# Interface replacements in a minibinder against a DUF4878 domain-containing protein

The target is a DUF4878 domain-containing protein from an unclassified Bacteroides.

Target sequence: MAYKFVFLQITLIICISCGRSPENEVKSSTINFARAFYSLNFQEAKKYCISGTSPEFDYYVSNITQESIDALKKAGEVQVEILDININNESLSARVKCRVTNCLKINPIEGASIVEKQSEKIYNLKKSGKDWLIDLH

Starting binder sequence: NEIKKIIKKILKIFRIMQYMVLRLGDTEEGKKAIKKLIKAFDIFYEIIDELEKIEEDDEELKQYKKDVKLIRDILKQFL

Structure prediction before any mutation:
Amino acid sequence: MAYKFVFLQITLIICISCGRSPENEVKSSTINFARAFYSLNFQEAKKYCISGTSPEFDYYVSNITQESIDALKKAGEVQVEILDININNESLSARVKCRVTNCLKINPIEGASIVEKQSEKIYNLKKSGKDWLIDLH
Amino acid sequence: NEIKKIIKKILKIFRIMQYMVLRLGDTEEGKKAIKKLIKAFDIFYEIIDELEKIEEDDEELKQYKKDVKLIRDILKQFL
């Protein structure tokens, strides 16, 4: 009885500690942001961002068309894979390289929307309070 | 025809206005502008809907309505 309870408590503490590592939080924020953003769920994506705006992302949002939506539905679910993580504990910043599957591209010249099978993205994060958030600035 | 050309130009203007209000960010002025632009989209949707009743089976008018609704729904995410 007591041995099993103590074992469960030790196991829970280990799992909590692993889930709170900076690396795991940076991974989670990046995956959640990129998955939401490229699925065009911007309300959800904002939860993982530092407050503010980015001209590049505002341009992307304002050029989404029904053709873009149709192409995204045809391509399938957005998936995100982390490729590389670099955390700077002195500046409390991170840089993450990831691969986005079914990445909707918005052409800058009135071209057709294209969904790339895979596209590499680099995100910068900063620690904001207790959370690691995407910095779009 | 000329009406559809005008609708297409208005849609381009609305996309520019969408970009401009998003650039205001998460401010009182930005959210106020977004709400006003949403009302403009709703009015524009209604106008296209009335035109569709006159020109039944017009695929371009159906597409323009979908585009207006799409832009409006995306903007609502930033309120």

All structures and outcomes described here come from computational prediction, and none has been measured in an experiment.

## 1. Y19F and F78M

In the starting binder, Tyr19 on helix 1 rests against target Asp58 and Tyr59, while Phe78 on helix 3 meets target Phe42, Lys46 and Val61. With Y19F and F78M, binding is expected to decrease, so the starting sequence remains the working design. Both positions keep their partners, Phe19 adding target Pro55 and Met78 adding target Phe57 and a backbone hydrogen bond to Lys46. These contacts do not explain the decline.

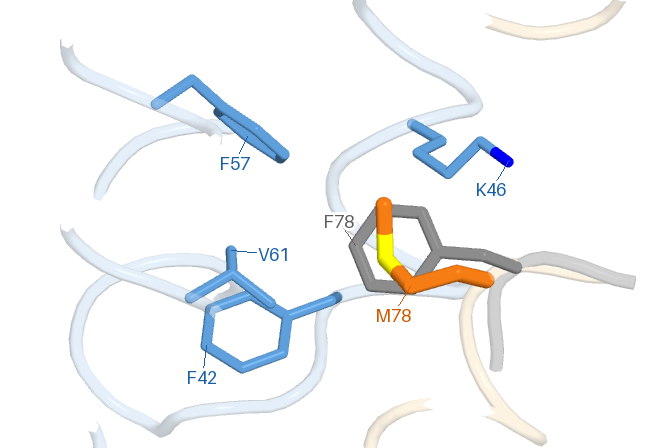
F78M beside target Phe42, Lys46, Phe57 and Val61, with the old side chain gray, the new one orange and the target residues blue. Dashes in these pictures mark polar contacts in a single prediction; a bond that most other predictions lack is treated as absent in the text.

## 2. L22F and F78N

L22F enlarges a helix 1 residue lying against target Asp58 and Val61, and F78N removes the ring beside target Phe42. The pair presumably makes the binder far inferior to the working design. No reliable complex is predicted, perhaps because of crowding at position 22, a polar amide on a largely nonpolar patch, or both.

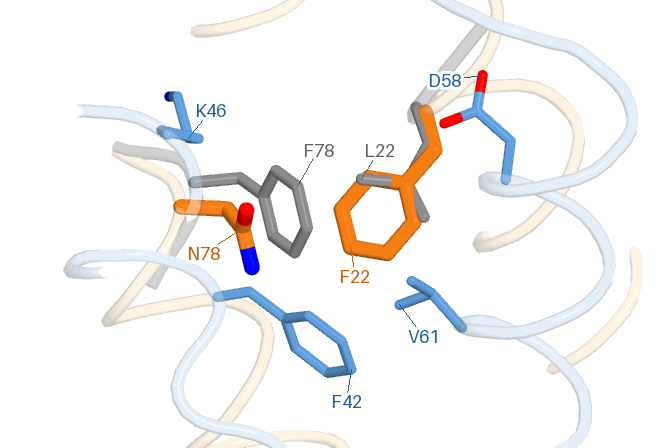
F78N and L22F overlaid on the earlier pose, with target Phe42, Lys46, Asp58 and Val61.

## 3. R23H and L70M

Binder Arg23, on helix 1, forms a salt bridge with target Asp58, hydrogen-bonds to Thr53 and touches Pro55. Binder Leu70, on helix 3, sits among target Ile64, Thr65, Gln66 and Ile69. Predicted affinity is diminished with R23H and L70M. His23 offers Asp58 only a hydrogen bond, and Met70 loses Gln66. The missing salt bridge is a plausible cause, although either replacement could contribute.

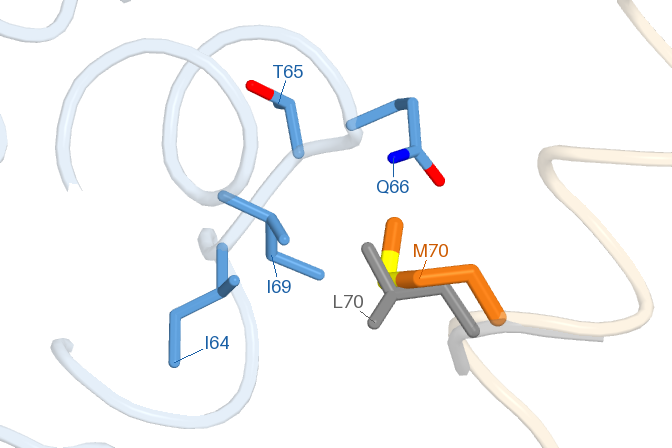
L70M among target Ile64, Thr65, Gln66 and Ile69.

## 4. L70V

L70V alone shortens the side chain facing target Ile64, Thr65, Gln66 and Ile69. In silico, it should raise affinity, and it enters the working design. Val70 keeps the same partners, while binder Arg23 gains hydrogen bonds to the backbone of target Thr53 and Ser54 and packs against Ser54. The smaller residue may let the helices settle more favorably on the target.

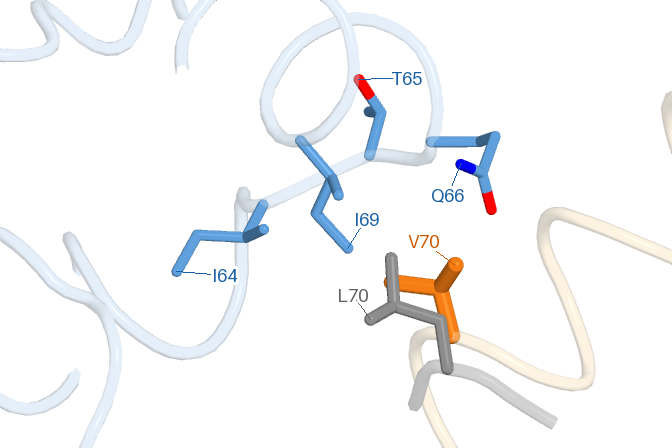
L70V with target Ile64, Thr65, Gln66 and Ile69.

## 5. R15S and R23Y

On binder helix 1, Arg15 hydrogen-bonds to the backbone of target Ser62 and Ile64, and Arg23 engages target Thr53, Ser54, Pro55 and Asp58. Following R15S and R23Y, modelled binding is sharply reduced. The binder has no dependable placement, possibly because it loses long, positively charged hydrogen-bond donors at both sites.

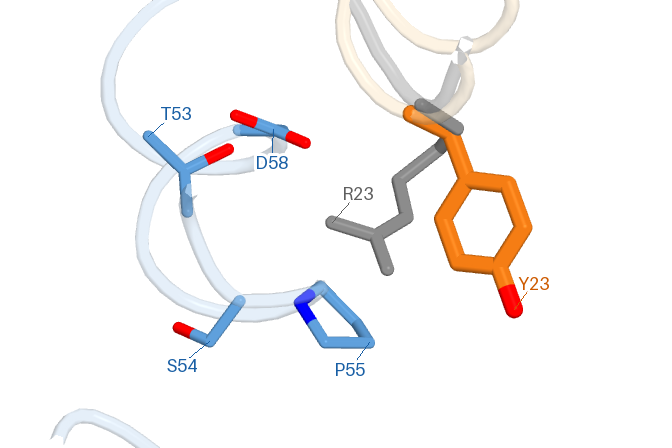
R23Y overlaid on the earlier pose, with target Thr53, Ser54, Pro55 and Asp58.

## 6. R15Q, Q18N and L22T

These replacements shorten three helix 1 residues: Arg15, bonded to the target backbone, Gln18, against target Ser62, and Leu22, against target Asp58 and Val61. Binding is expected to decrease greatly relative to the working design. No convincing pose emerges. The shorter side chains may fail to reach their partners, but their effects cannot be separated.

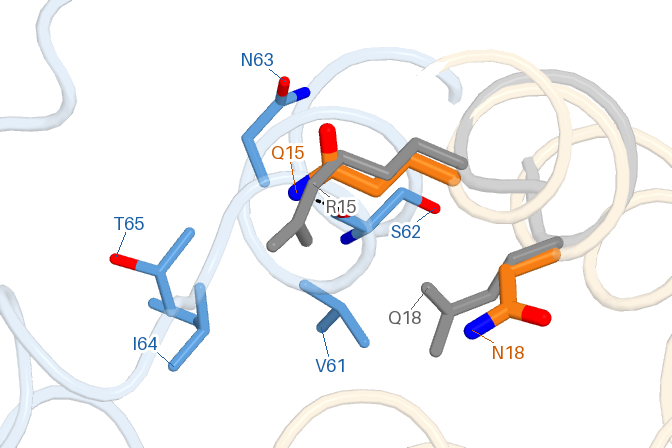
R15Q and Q18N beside target Val61 through Thr65.

## 7. D57G and I71L

Neither binder Asp57, in a loop, nor Ile71, on helix 3, touches the target consistently. D57G and I71L presumably make the binder superior to the working design, and both are carried forward. Leu71 grazes target Ser62 and Ile64, binder Tyr19 gains a backbone hydrogen bond to Ser62, and binder Arg23 stops packing against target Ser54. Leucine's reach or glycine's flexibility might help, but neither is tested alone.

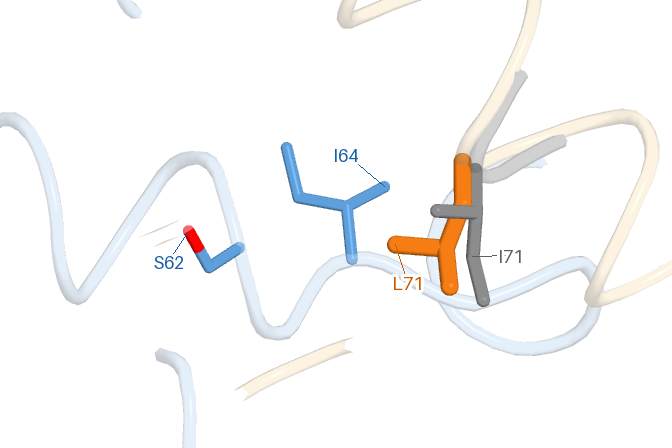
I71L near target Ser62 and Ile64.

## 8. R23M

R23M removes the charge that pairs with target Asp58, at a position that also touches target Pro55. Computed affinity is diminished relative to the working design. Met23 only brushes target Thr53 and Asp58, which suggests that a long, flexible side chain is insufficient without arginine's charged tip.

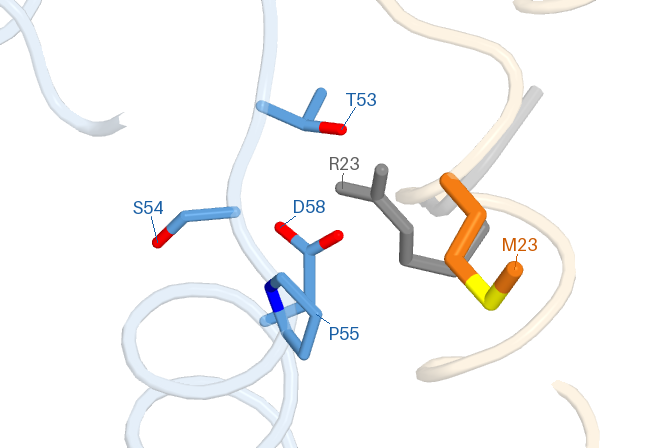
R23M with target Thr53, Ser54, Pro55 and Asp58.

## 9. R23L, D67L and V70Q

Binder Arg23 pairs with target Asp58. On helix 3, Asp67 hydrogen-bonds to the backbone of target Gln66, and Val70 contacts the patch around target Ile64 and Ile69. In silico, R23L, D67L and V70Q should lower affinity substantially. The predicted arrangement is uncertain. Swapping polar and nonpolar character probably mismatches one or more of these sites.

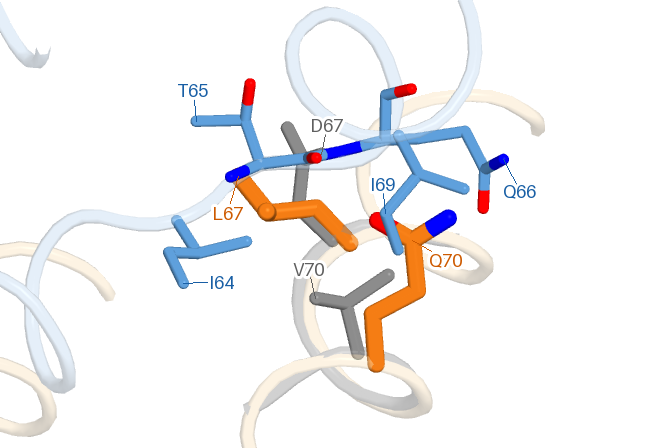
V70Q and D67L overlaid on the earlier pose, with target Ile64, Thr65, Gln66 and Ile69.

## 10. Y19A and L22Y

Binder Tyr19 covers target Pro55, Asp58 and Tyr59, and binder Leu22 meets target Asp58 and Val61. Following Y19A and L22Y, predicted binding is greatly reduced. Ala19 loses Pro55 and Tyr59, Tyr22 finds no new partners, and binder Arg23 loses its packing against Pro55 and Asp58. A ring at position 22 apparently cannot compensate for the one removed, and may itself be disruptive.

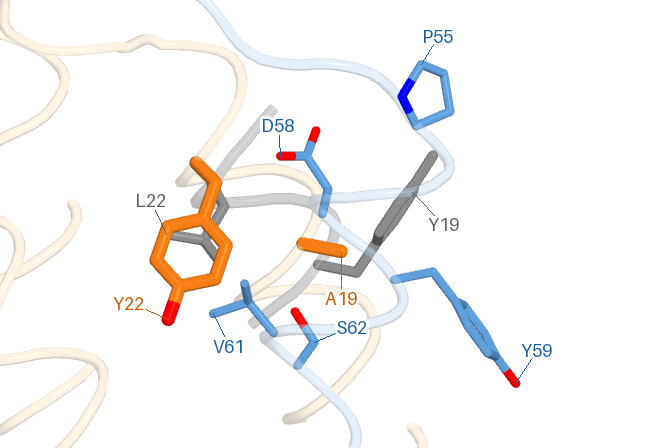
Y19A and L22Y with target Pro55, Asp58, Tyr59, Val61 and Ser62.

## 11. L22A and V70I

L22A trims the side chain against target Asp58 and Val61, while V70I enlarges the one beside target Ile64 and Ile69. Binding is expected to fall well below that of the working design. No trustworthy complex results. A gap at position 22 and added bulk at position 70 are both possible causes.

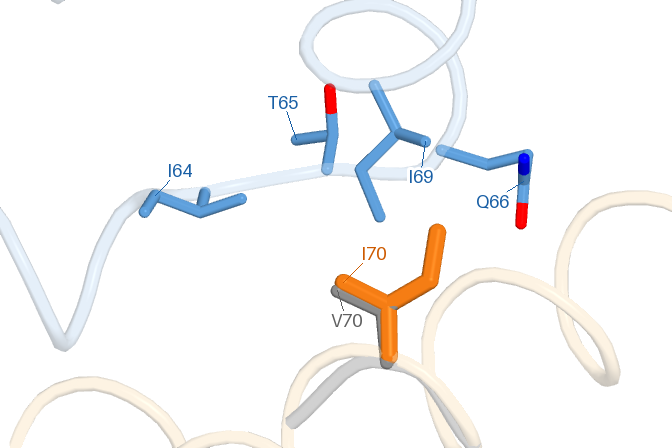
V70I overlaid on the earlier pose, with target Ile64, Thr65, Gln66 and Ile69.

## 12. R15E

R15E reverses the charge of the residue bonded to the backbone of target Ser62 and Ile64. It presumably makes the binder far inferior to the working design. Glu15 merely skims target Ser62 and Asn63, and binder Tyr19 loses its backbone hydrogen bond to Ser62. A carboxylate cannot donate hydrogen bonds to backbone carbonyls, which likely accounts for part of the loss.

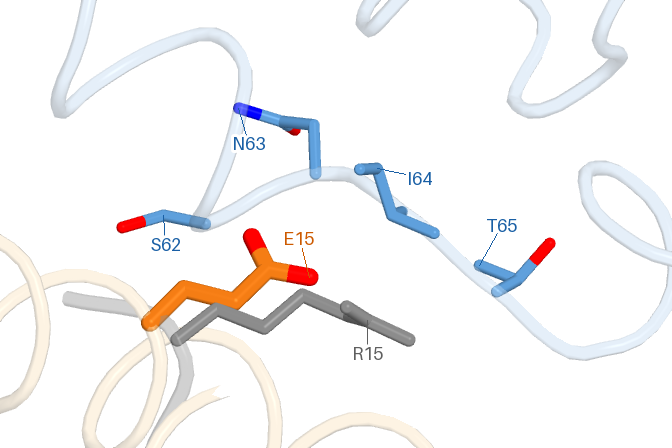
R15E beside target Ser62, Asn63, Ile64 and Thr65.

## 13. L22M, R23N and D67K

Binder Leu22 touches target Asp58 and Val61, binder Arg23 pairs with Asp58, and binder Asp67 bonds to the backbone of target Gln66. With L22M, R23N and D67K, predicted affinity is severely diminished. The pose is unresolved, but chemistry suggests two liabilities: asparagine cannot form a salt bridge, and charged lysine cannot accept a hydrogen bond as aspartate does.

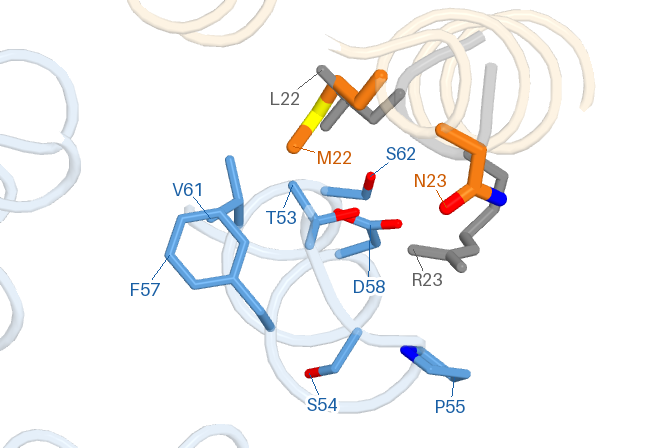
L22M and R23N with target residues including Pro55, Phe57, Asp58 and Val61.

## 14. R15E and R23K

R15E removes the donor to the backbone of target Ser62 and Ile64, while R23K preserves a positive charge opposite target Asp58. In silico, the pair should lower affinity markedly. No reliable pose is found. Because R15E alone is already very damaging, this variant says little about lysine at position 23.

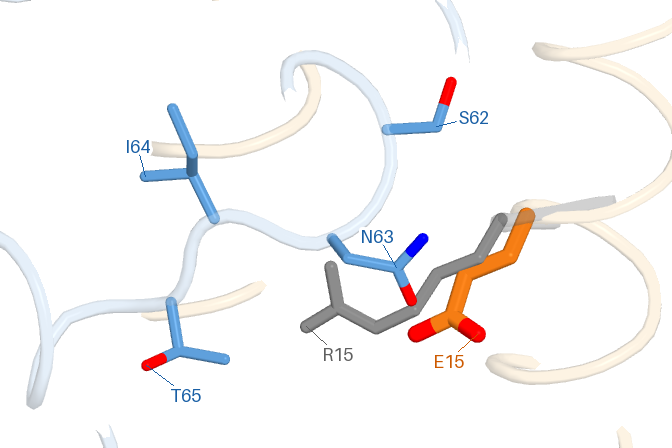
R15E overlaid on the earlier pose, with target Ser62 through Thr65.

## 15. R15V, I74Q and F78M

Binder Arg15 bonds to the target backbone. On helix 3, Ile74 lies against target Phe42 and Ile64, and Phe78 against target Phe42, Lys46, Phe57 and Val61. Following R15V, I74Q and F78M, modelled binding is strongly reduced. The binder cannot be placed with confidence, plausibly because hydrogen bonding and nonpolar packing are weakened together.

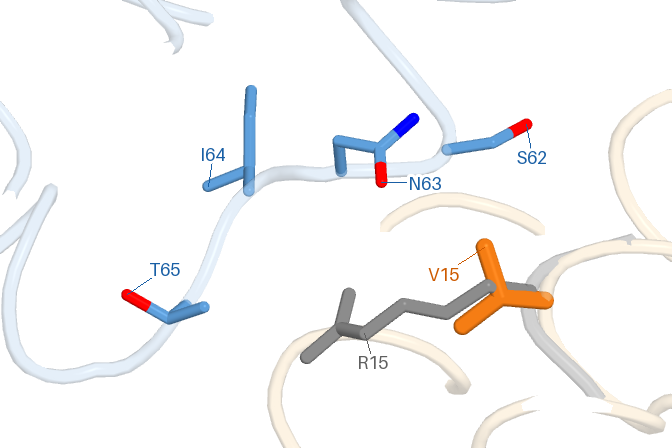
R15V overlaid on the earlier pose, with target Ser62 through Thr65.

## 16. R15I and I74D

R15I makes the partner of the target backbone at Ser62 and Ile64 nonpolar, and I74D puts a charge where isoleucine meets target Phe42 and Ile64. Binding is expected to decrease steeply. Again there is no credible pose. Burying a carboxylate would probably add to the cost of losing arginine's hydrogen bonds.

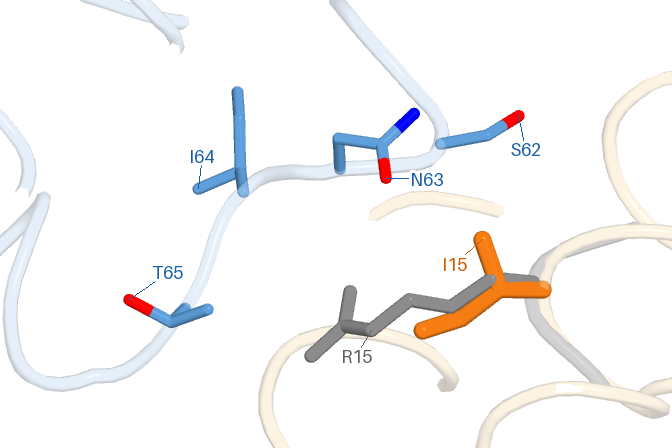
R15I overlaid on the earlier pose, with target Ser62 through Thr65.

## 17. Q18A, F41L and I48V

Binder Gln18 rests on target Ser62, whereas Phe41 and Ile48, on binder helix 2, make no lasting target contact. Q18A, F41L and I48V presumably make the binder superior, and all three join the working design. Ala18 retains only a glancing contact with Ser62, and Leu41 and Val48 stay off the interface. Binder Arg23 regains packing against target Ser54, while binder Tyr19 loses its backbone bond to Ser62. These shifts do not clearly explain the gain.

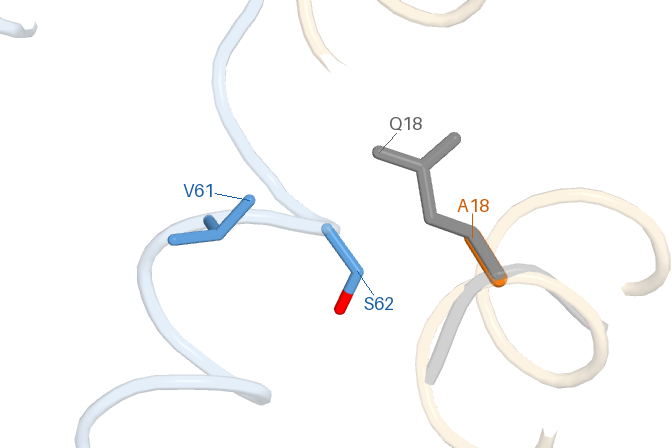
Q18A beside target Val61 and Ser62.

## 18. R15S and Q63N

Binder Arg15 now bonds to the backbone of target Ser62 and lies against target Asn63. Binder Gln63, on helix 3, lightly touches target Gln66 and Glu67. Predicted affinity is diminished with R15S and Q63N. Ser15 keeps the hydrogen bond but loses the packing, the binder's new Asn63 has no stable partner, and binder Arg23 no longer packs against target Ser54. Arginine's length or charge may matter beyond the hydrogen bond, although Q63N could contribute.

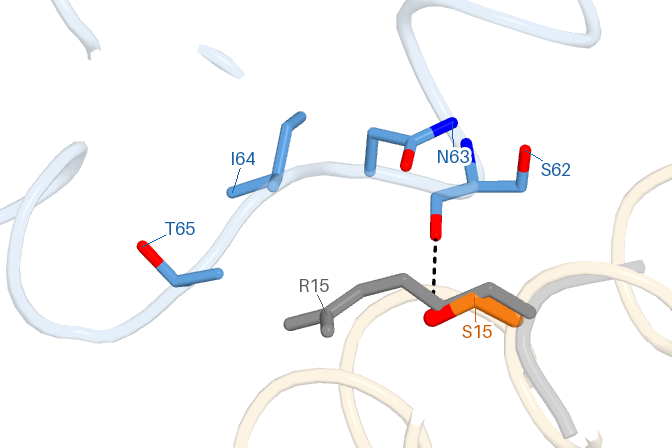
R15S beside target Ser62, Asn63, Ile64 and Thr65.

## 19. I74L

I74L moves the branch point of the side chain against target Phe42 and Ile64. In silico, it should leave affinity about the same, and the working design keeps isoleucine. Leu74 has the same partners, although binder Arg23 loses its bond to the backbone of target Thr53. The site appears to accept either aliphatic shape.

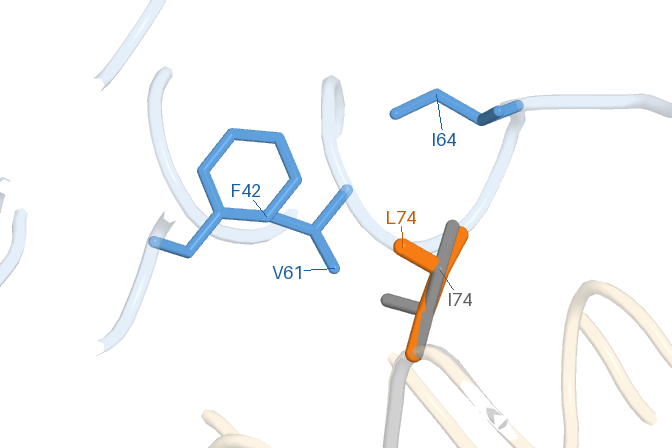
I74L with target Phe42, Val61 and Ile64.

## The final design and what the predictions favor

The best design is variant 17, which carries Q18A, F41L, I48V, D57G, L70V and I71L. Its interface is modelled with confidence, and it is predicted to bind far better than the starting design.

Final binder sequence: NEIKKIIKKILKIFRIMAYMVLRLGDTEEGKKAIKKLIKALDIFYEIVDELEKIEEGDEELKQYKKDVKVLRDILKQFL

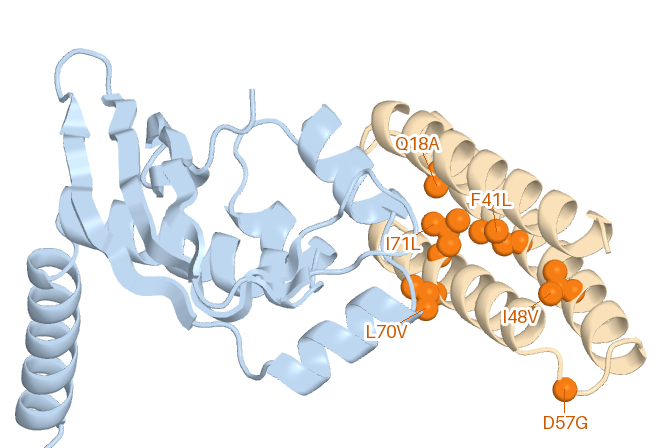
The final complex, with the target pale blue, the binder pale orange and the side chains that differ from the start as orange spheres.

On binder helix 1, the predictions favor arginine at position 15, donating to the target backbone at Ser62, and at position 23, pairing with target Asp58 and bonding to the backbone of Thr53 and Ser54. Single replacements support both choices. Combined replacements point less directly to Tyr19 over target Pro55 and Tyr59, and to a medium-sized nonpolar Leu22 against target Val61. Position 18 can be small.

On binder helix 3, the predictions favor a compact valine at position 70 beside target Ile64 and Ile69, and isoleucine or leucine at position 74 against target Phe42. Aromatic Phe78, the hydrogen-bond acceptor Asp67 and Leu71 are supported only by combined replacements. Binder Lys8 and Lys12 form salt bridges with target Glu110, binder Lys66 touches target Gln66, and binder Gln77 bonds to the target backbone at Leu40, Phe42 and Gln43, but their importance is untested.

The clearest changes to avoid are a negative charge at binder position 15 and loss of the positive charge at position 23. More tentatively, the predictions disfavor removing the ring at position 19, large changes of size at position 22, and polar residues at positions 70, 74 and 78.